The target is a Big-1 domain-containing protein from an Actinomycetes bacterium.

Target sequence: MLELLVALTLPFKAILHAPTHTPHVNTPWPISIRVTDRTGHPIRARLTMRLLLGGVPVGKVDNGRVYTFTGTWRERKGEEITFPAEGRGHRLTFEALVTARGRTVKLNYWVQPR

Starting minibinder sequence: MTEEEVYRELEELMGRPGVTEEQRRRARRLYRRARRVARRLRRGEPTEETDPDETEEEFWAAFIRFMRRYLENGEPPAD

The two are predicted to dock like this:
């Protein structure tokens, strides 16, 4: 109930799609992020990404690059996210910071690289 | 690894040639954040961001590996 009320107060919807919670280290992990208004129409958004260990920010994705897109964002071929061997066997959080319509949301997705 | 071992290793890494004062400040901030996480693990108080089976020692070992990667490669950590 509370989660539905929070979602209804945002002027947009943002969805992260990821292939697995247990990616192999140093292996492409292709994600996509879809951002729409509340009626499903694509809107302009900005995206940055980082990695957390136990909630502690331990890494930037793509050196902190800010992506601007409309509707759906996917990584460029050959530049997909990978997880370093230093994270093998430990729970990390992939965090996408999505800004649209003047508001920012965090989309968190746990991973345990293998 | 114990918290004490991590502190000593982190101080050694921060003292190496080529490590900037900005990197040291960020590493110390991240260490303070990591201490809070480690205390929760010690008390048996897992969060959604931690593996419920992960020990404090395993968390510290992972943390110092990431900090070594950061300080040796010259890249700032996130945030």
């Amino acid at each position: 109930m509370l989660e539905l009320l929070v979602a209804l107060t945002l002027p947009f919807k943002a969805i992260l799609h990821a292939p697995t919670h247990t990616p192999h280290v140093n292996t492409p992990w292709p994600i996509s992020i879809r951002v729409t208004d509340r009626t499903g129409h694509p809107i302009r958004a900005r995206l940055t990404m980082r990695l957390l260990l136990g909630g502690v920010p331990v890494g930037k994705v793509d050196n902190g690059r800010v992506y601007t897109f409309t509707g759906t964002w996917r990584e460029r071929k050959g530049e997909e996210i990978t997880f370093p061997a230093e994270g093998r066997g430990h729970r990390l959080t992939f965090e996408a910071l999505v800004t649209a319509r003047g508001r920012t949301v965090k989309l968190n997705y746990w991973v345990q690289p293998r | 690894m114990t918290e004490e071992e991590v502190y000593r290793e982190l101080e050694e890494l921060m003292g190496r040639p080529g490590v900037t004062e900005e990197q040291r400040r960020r590493a110390r901030r991240l260490y303070r954040r990591a201490r809070r996480v480690a205390r929760r693990l010690r008390r048996g108080e897992p969060t959604e961001e931690t593996d419920p089976d992960e020990t404090e020692e395993e968390f510290w070992a992972a943390f110092i590996r990431f900090m070594r990667r950061y300080l040796e490669n010259g890249e700032p950590p996130a945030d």

All structures and effects on binding below are a model's plausible guesses, not measurements.

## Variant 1: F66W and P77S

The binder mutations F66W and P77S reduced predicted binding, so the starting design remained the current lead. In helix 3, F66 had nestled against target V58, P84, E86, G87 and L92, and tryptophan kept all but G87. The binder's tail, including S77, gained hydrogen bonds and a salt bridge, but its A78 left target G59 and K60. New polar contacts evidently did not guarantee a better design.

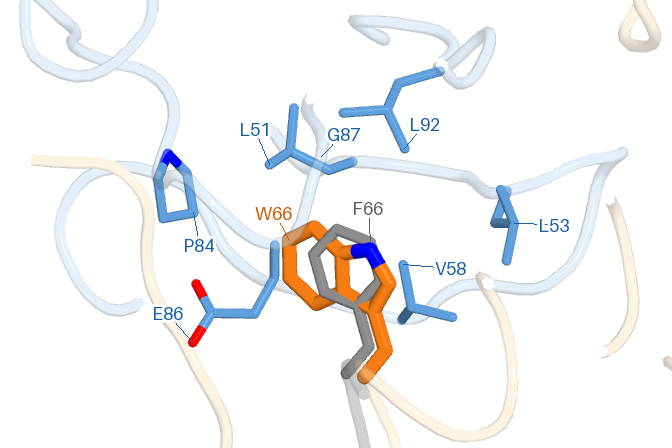
F66W, with the old side chain gray, the new one orange, and target residues including V58, P84 and L92 blue. Here and below, any dashes link polar atoms that lie close in one sampled model; a bond that most other predictions lack is treated as absent in the text.

## Variant 2: P77K

P77K was predicted to destabilize the complex. This tail proline had brushed target P57, V58 and K60, whereas lysine only grazed target N63. Binder A78 again lost target G59 and K60, suggesting that the mutation disturbed how the tail lay.

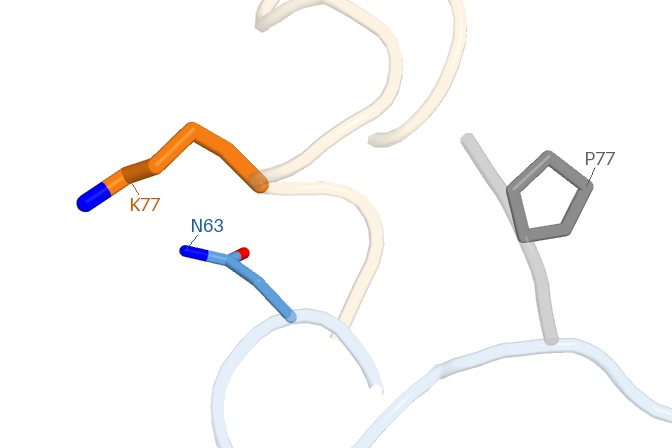
P77K near target N63, with the old binder laid onto the new pose.

## Variant 3: V37K and R69G

Together, V37K and R69G sharply reduced predicted binding. V37 in helix 2 had rested on target G54, and R69 in helix 3 on target E86. The variant could not be placed reliably. Charging a nonpolar contact, removing a positive charge beside glutamate, or loosening a helix with glycine could each have contributed.

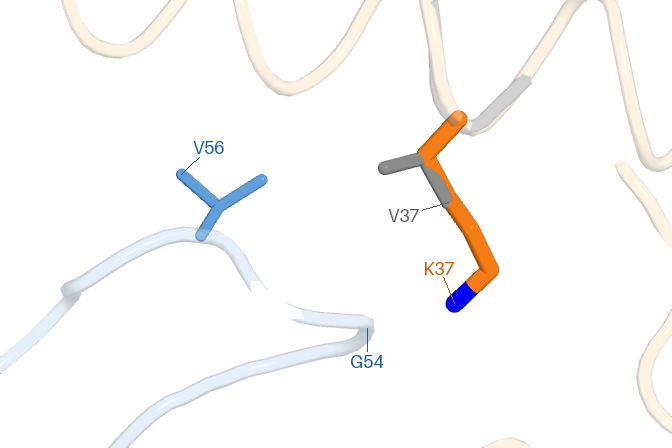
V37K laid onto the earlier pose, beside target G54 and V56.

## Variant 4: F59E

F59E alone was predicted to destabilize the complex severely, leaving no trustworthy binding arrangement. The helix 3 phenylalanine had covered L53 on a target strand. Burying a carboxylate against leucine is costly, so this site probably needed a hydrophobic partner.

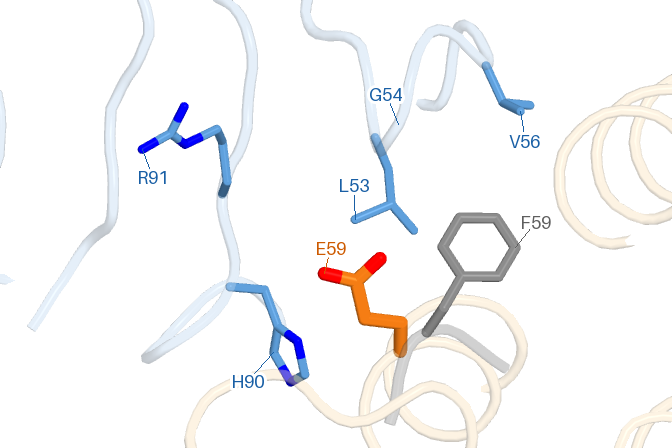
F59E laid onto the earlier pose, near target L53, V56 and H90.

## Variant 5: F66N and A78R

With F66N and A78R, predicted binding fell steeply, and the binder's placement became uncertain. Small, polar asparagine was presumably a poor substitute for the ring among target V58, P84 and L92. Arginine may also have been unwelcome where binder A78 had met the positively charged target R50 and K60.

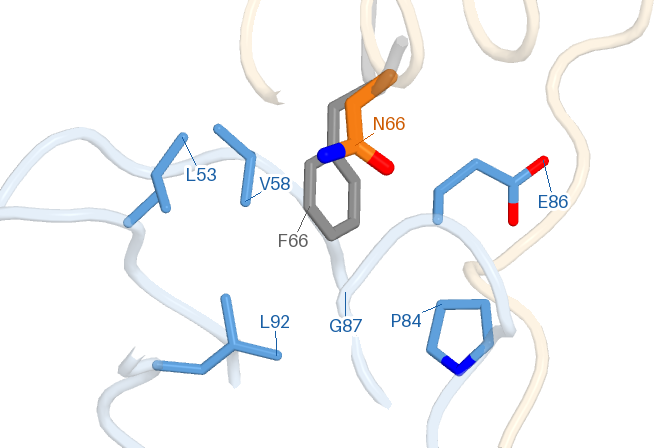
F66N laid onto the earlier pose, among target V58, P84 and L92.

## Variant 6: F66V and A78W

Pairing F66V with A78W greatly reduced predicted binding. Valine retained only target V58 from the phenylalanine's broad footprint, and the tail tryptophan also settled on V58, abandoning alanine's partners. Hydrogen bonds to the backbone of target G55 and E86 disappeared. Valine may have been too short, although the two effects could not be separated.

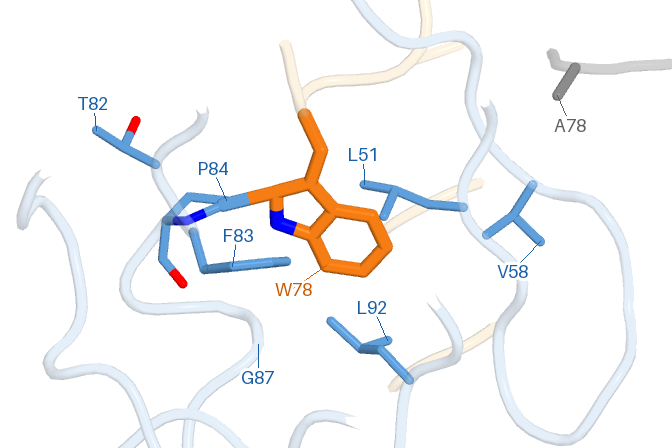
A78W near target V58, F83 and P84, with the old binder laid onto the new pose.

## Variant 7: R65P and P77I

R65P and P77I left predicted binding about the same, and neither was kept. In helix 3, R65 had hydrogen-bonded to target H90 and the backbone of target E86, while proline simply leaned on E86. Binder I77 and F63 gained nonpolar contacts with target V58 and L53, respectively. Either these compensated, or the hydrogen bonds had been worth little.

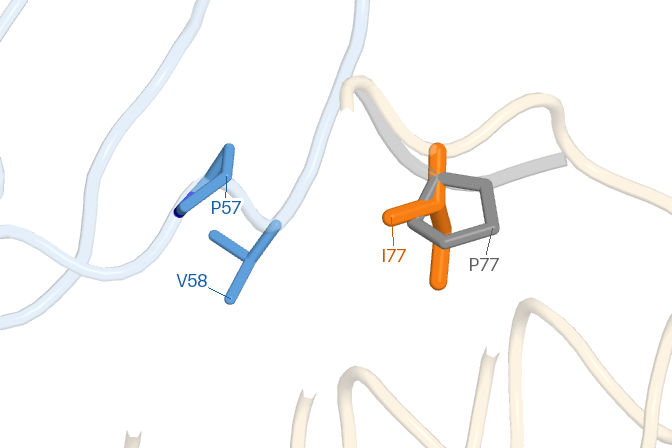
P77I beside target P57 and V58.

## Variant 8: F66I

On its own, F66I was predicted to strongly destabilize the complex. Like valine, isoleucine reached target V58 but lost P84, E86, G87 and L92. This variant isolated position 66 and showed that hydrophobicity alone was insufficient. The site seemed to need the reach and flat shape of phenylalanine.

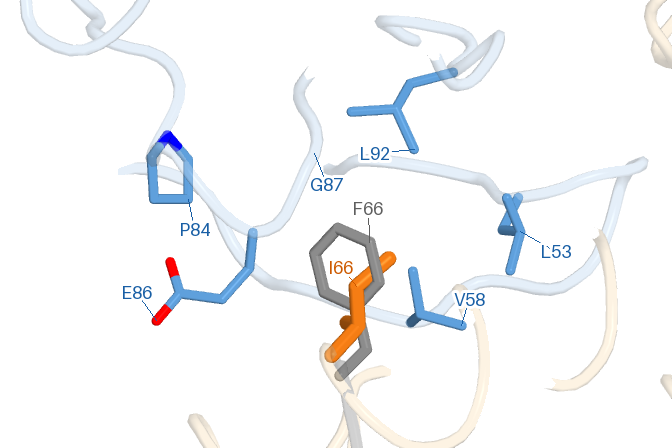
F66I among target V58, P84, E86, G87 and L92.

## Variant 9: E49Q and F59L

Predicted binding dropped far below that of the current lead with E49Q and F59L. Binder loop residue E49 had lain against target G54 and G55, hydrogen-bonding to the latter's backbone, while F59 had covered target L53. The binder now shifted, with Q49 skimming the target around I15 and L107, and L59 meeting target M1. Even conservative substitutions could apparently unseat it.

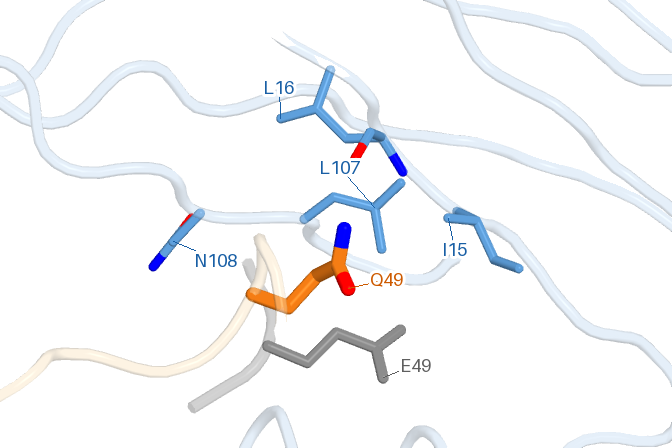
E49Q near target I15, L16, L107 and N108, with the old binder laid onto the new pose.

## Variant 10: R33L and F66R

Combining R33L with F66R caused a large loss of predicted binding, and no dependable complex emerged. R33 in helix 2 had lain along target V56 and P57. Its replacement may have mattered, but a charge in the largely nonpolar site of binder F66 seemed a likelier cause, given the result of F66I.

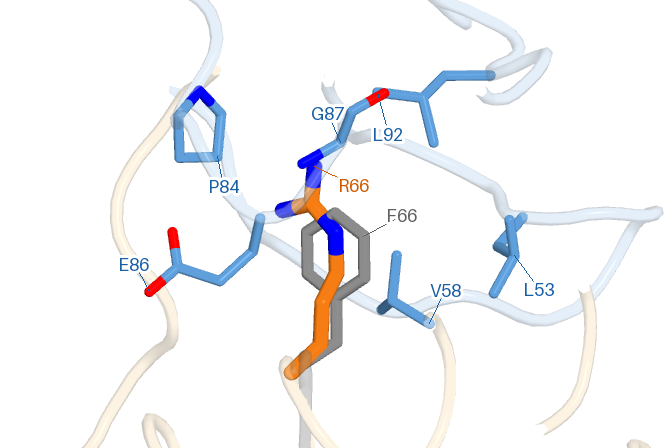
F66R laid onto the earlier pose, among target V58, P84, E86 and L92.

## Variant 11: L30D and A78E

L30D and A78E were predicted to destabilize the complex greatly. In helix 2, L30 had covered target V56 and P57, but aspartate kept only V56. In the tail, E78 made just a glancing contact with target K60, losing R50, P57 and G59. Both mutations put charge where nonpolar side chains had met target P57, which probably weakened the packing.

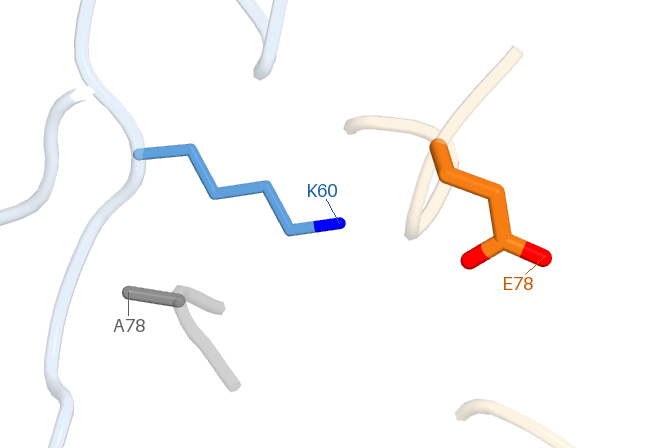
A78E near target K60, with the old binder laid onto the new pose.

## Variant 12: R65A and P76E

R65A and P76E improved predicted binding, and this variant became the current lead. Binder P76 had scarcely reached target K60, whereas glutamate lay against it and formed a salt bridge. Binder A65 gave up arginine's hydrogen bonds but still touched target E86. The new charge pair and alanine's preference for helices were both plausible contributors, though neither mutation was tested alone.

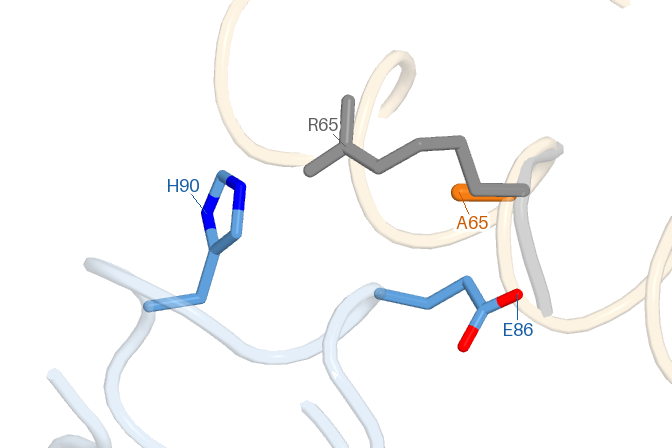
R65A beside target E86 and H90.

## Variant 13: R8A and F66Q

Adding R8A and F66Q to the new lead drastically reduced predicted binding and left the binding mode unresolved. R8 in helix 1 had no consistent target contact, while F66 had by now added target L51 to its partners. Exchanging that ring for a polar amide was therefore the more probable cause.

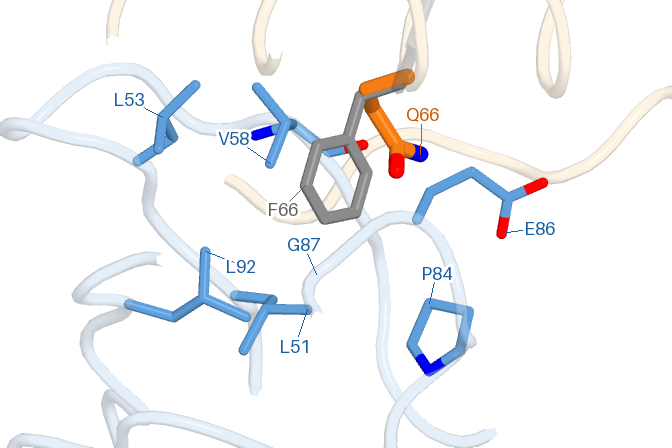
F66Q laid onto the earlier pose, among target L51, V58, P84 and L92.

## Variant 14: E58S

E58S was predicted to stabilize the complex and was carried forward. Both side chains at this helix 3 position only brushed target H90, so local contacts did not explain the gain. Elsewhere, binder D51 gained a hydrogen bond to target Q112 and binder F63 met target V58, while some contacts with target G54 and G55 lapsed. A subtle resettling may have helped.

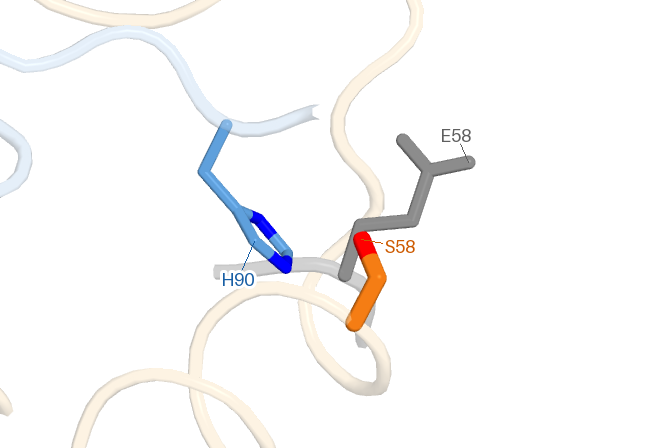
E58S beside target H90.

## Variant 15: D51A and W60L

Predicted binding was essentially unchanged by D51A and W60L, and the current lead stood. Alanine removed the binder loop's hydrogen bond to target Q112, while position 60 in helix 3 had no steady target partner before or after. Binder F63 also left target V58, so neither contact gained with E58S appeared essential.

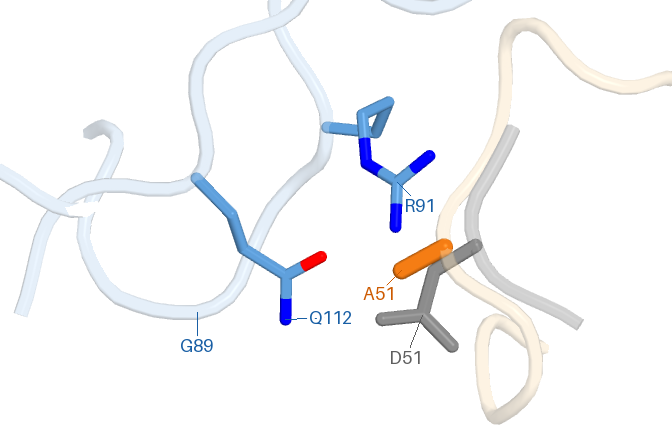
D51A near target G89, R91 and Q112.

## Variant 16: E48R and D79N

E48R with D79N made no clear difference to predicted binding and was not adopted. Binder loop position 48 stayed at the fringe of target R91. The binder's last residue traded a faint contact with target E79 for equally faint ones around target V61 and I81. Both positions were probably too peripheral to matter much.

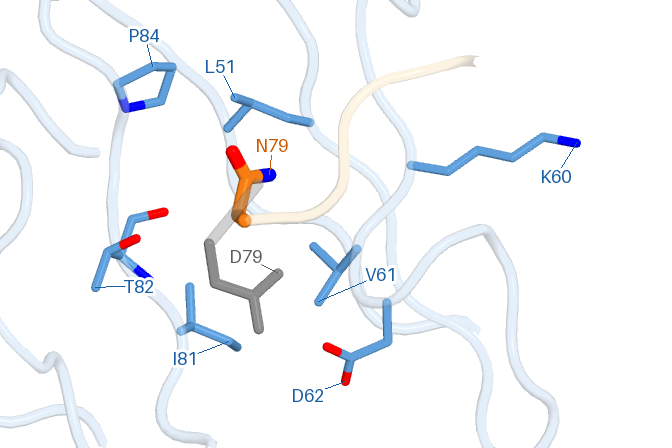
D79N near target V61, D62, I81 and T82.

## Variant 17: E48R

Tested alone, E48R was again neutral for predicted binding and was not retained. Arginine, like glutamate, hardly reached target R91, although binder E49 regained target G55. Tolerance of this charge reversal suggested that position 48 had no important electrostatic role.

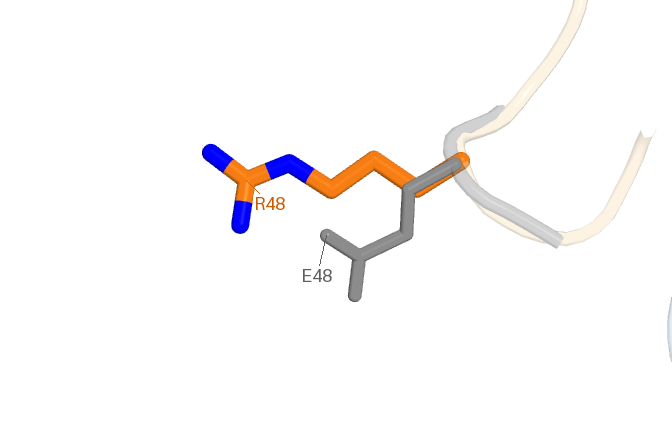
E48R, with no target residue close enough to be drawn.

## What the predictions favored

The best design was variant 14, which carried E58S, R65A and P76E. Its interface was modelled with confidence, and its predicted binding was far better than that of the starting design.

Final sequence: MTEEEVYRELEELMGRPGVTEEQRRRARRLYRRARRVARRLRRGEPTEETDPDETEESFWAAFIAFMRRYLENGEEPAD

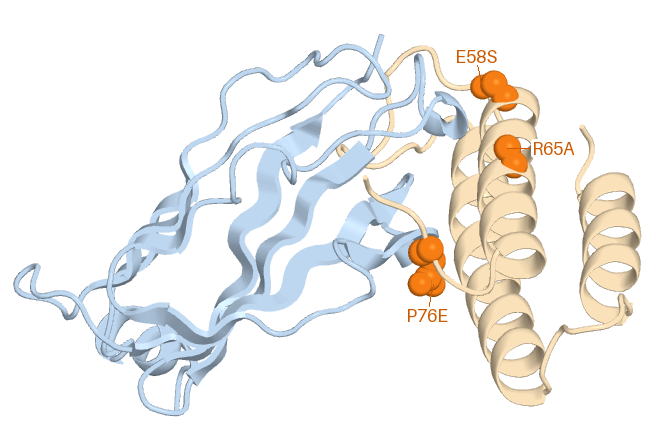
The final complex, with the target pale blue, the binder pale orange, and side chains that differ from the start as orange spheres.

Above all, the predictions favored two phenylalanines on binder helix 3: F59 against target L53, and F66 among target L51, V58, P84, E86, G87 and L92. Every variant that replaced either fared worse, though only F59E and F66I were tested alone. Nearby, binder A62 met target L53 and H90, nonpolar F63 and M67 met target V58, and L30 and R33 covered target V56 and P57.

Around this core, the favored design placed complementary charges. Binder R69 formed a salt bridge with target E86, and binder E76 lay against target K60, although their earlier salt bridge was not evident in the final complex. Small side chains suited binder positions 58 and 65, while 48, 51, 60 and 79 tolerated the mutations tried.

For this target, the predictions argued for keeping the aromatic core and tuning its edges. They argued against charge at binder position 59 and against aliphatic replacements at 66. Less directly, they disfavored polar or bulkier residues at 66, and acidic residues at 30 and 78 beside target P57.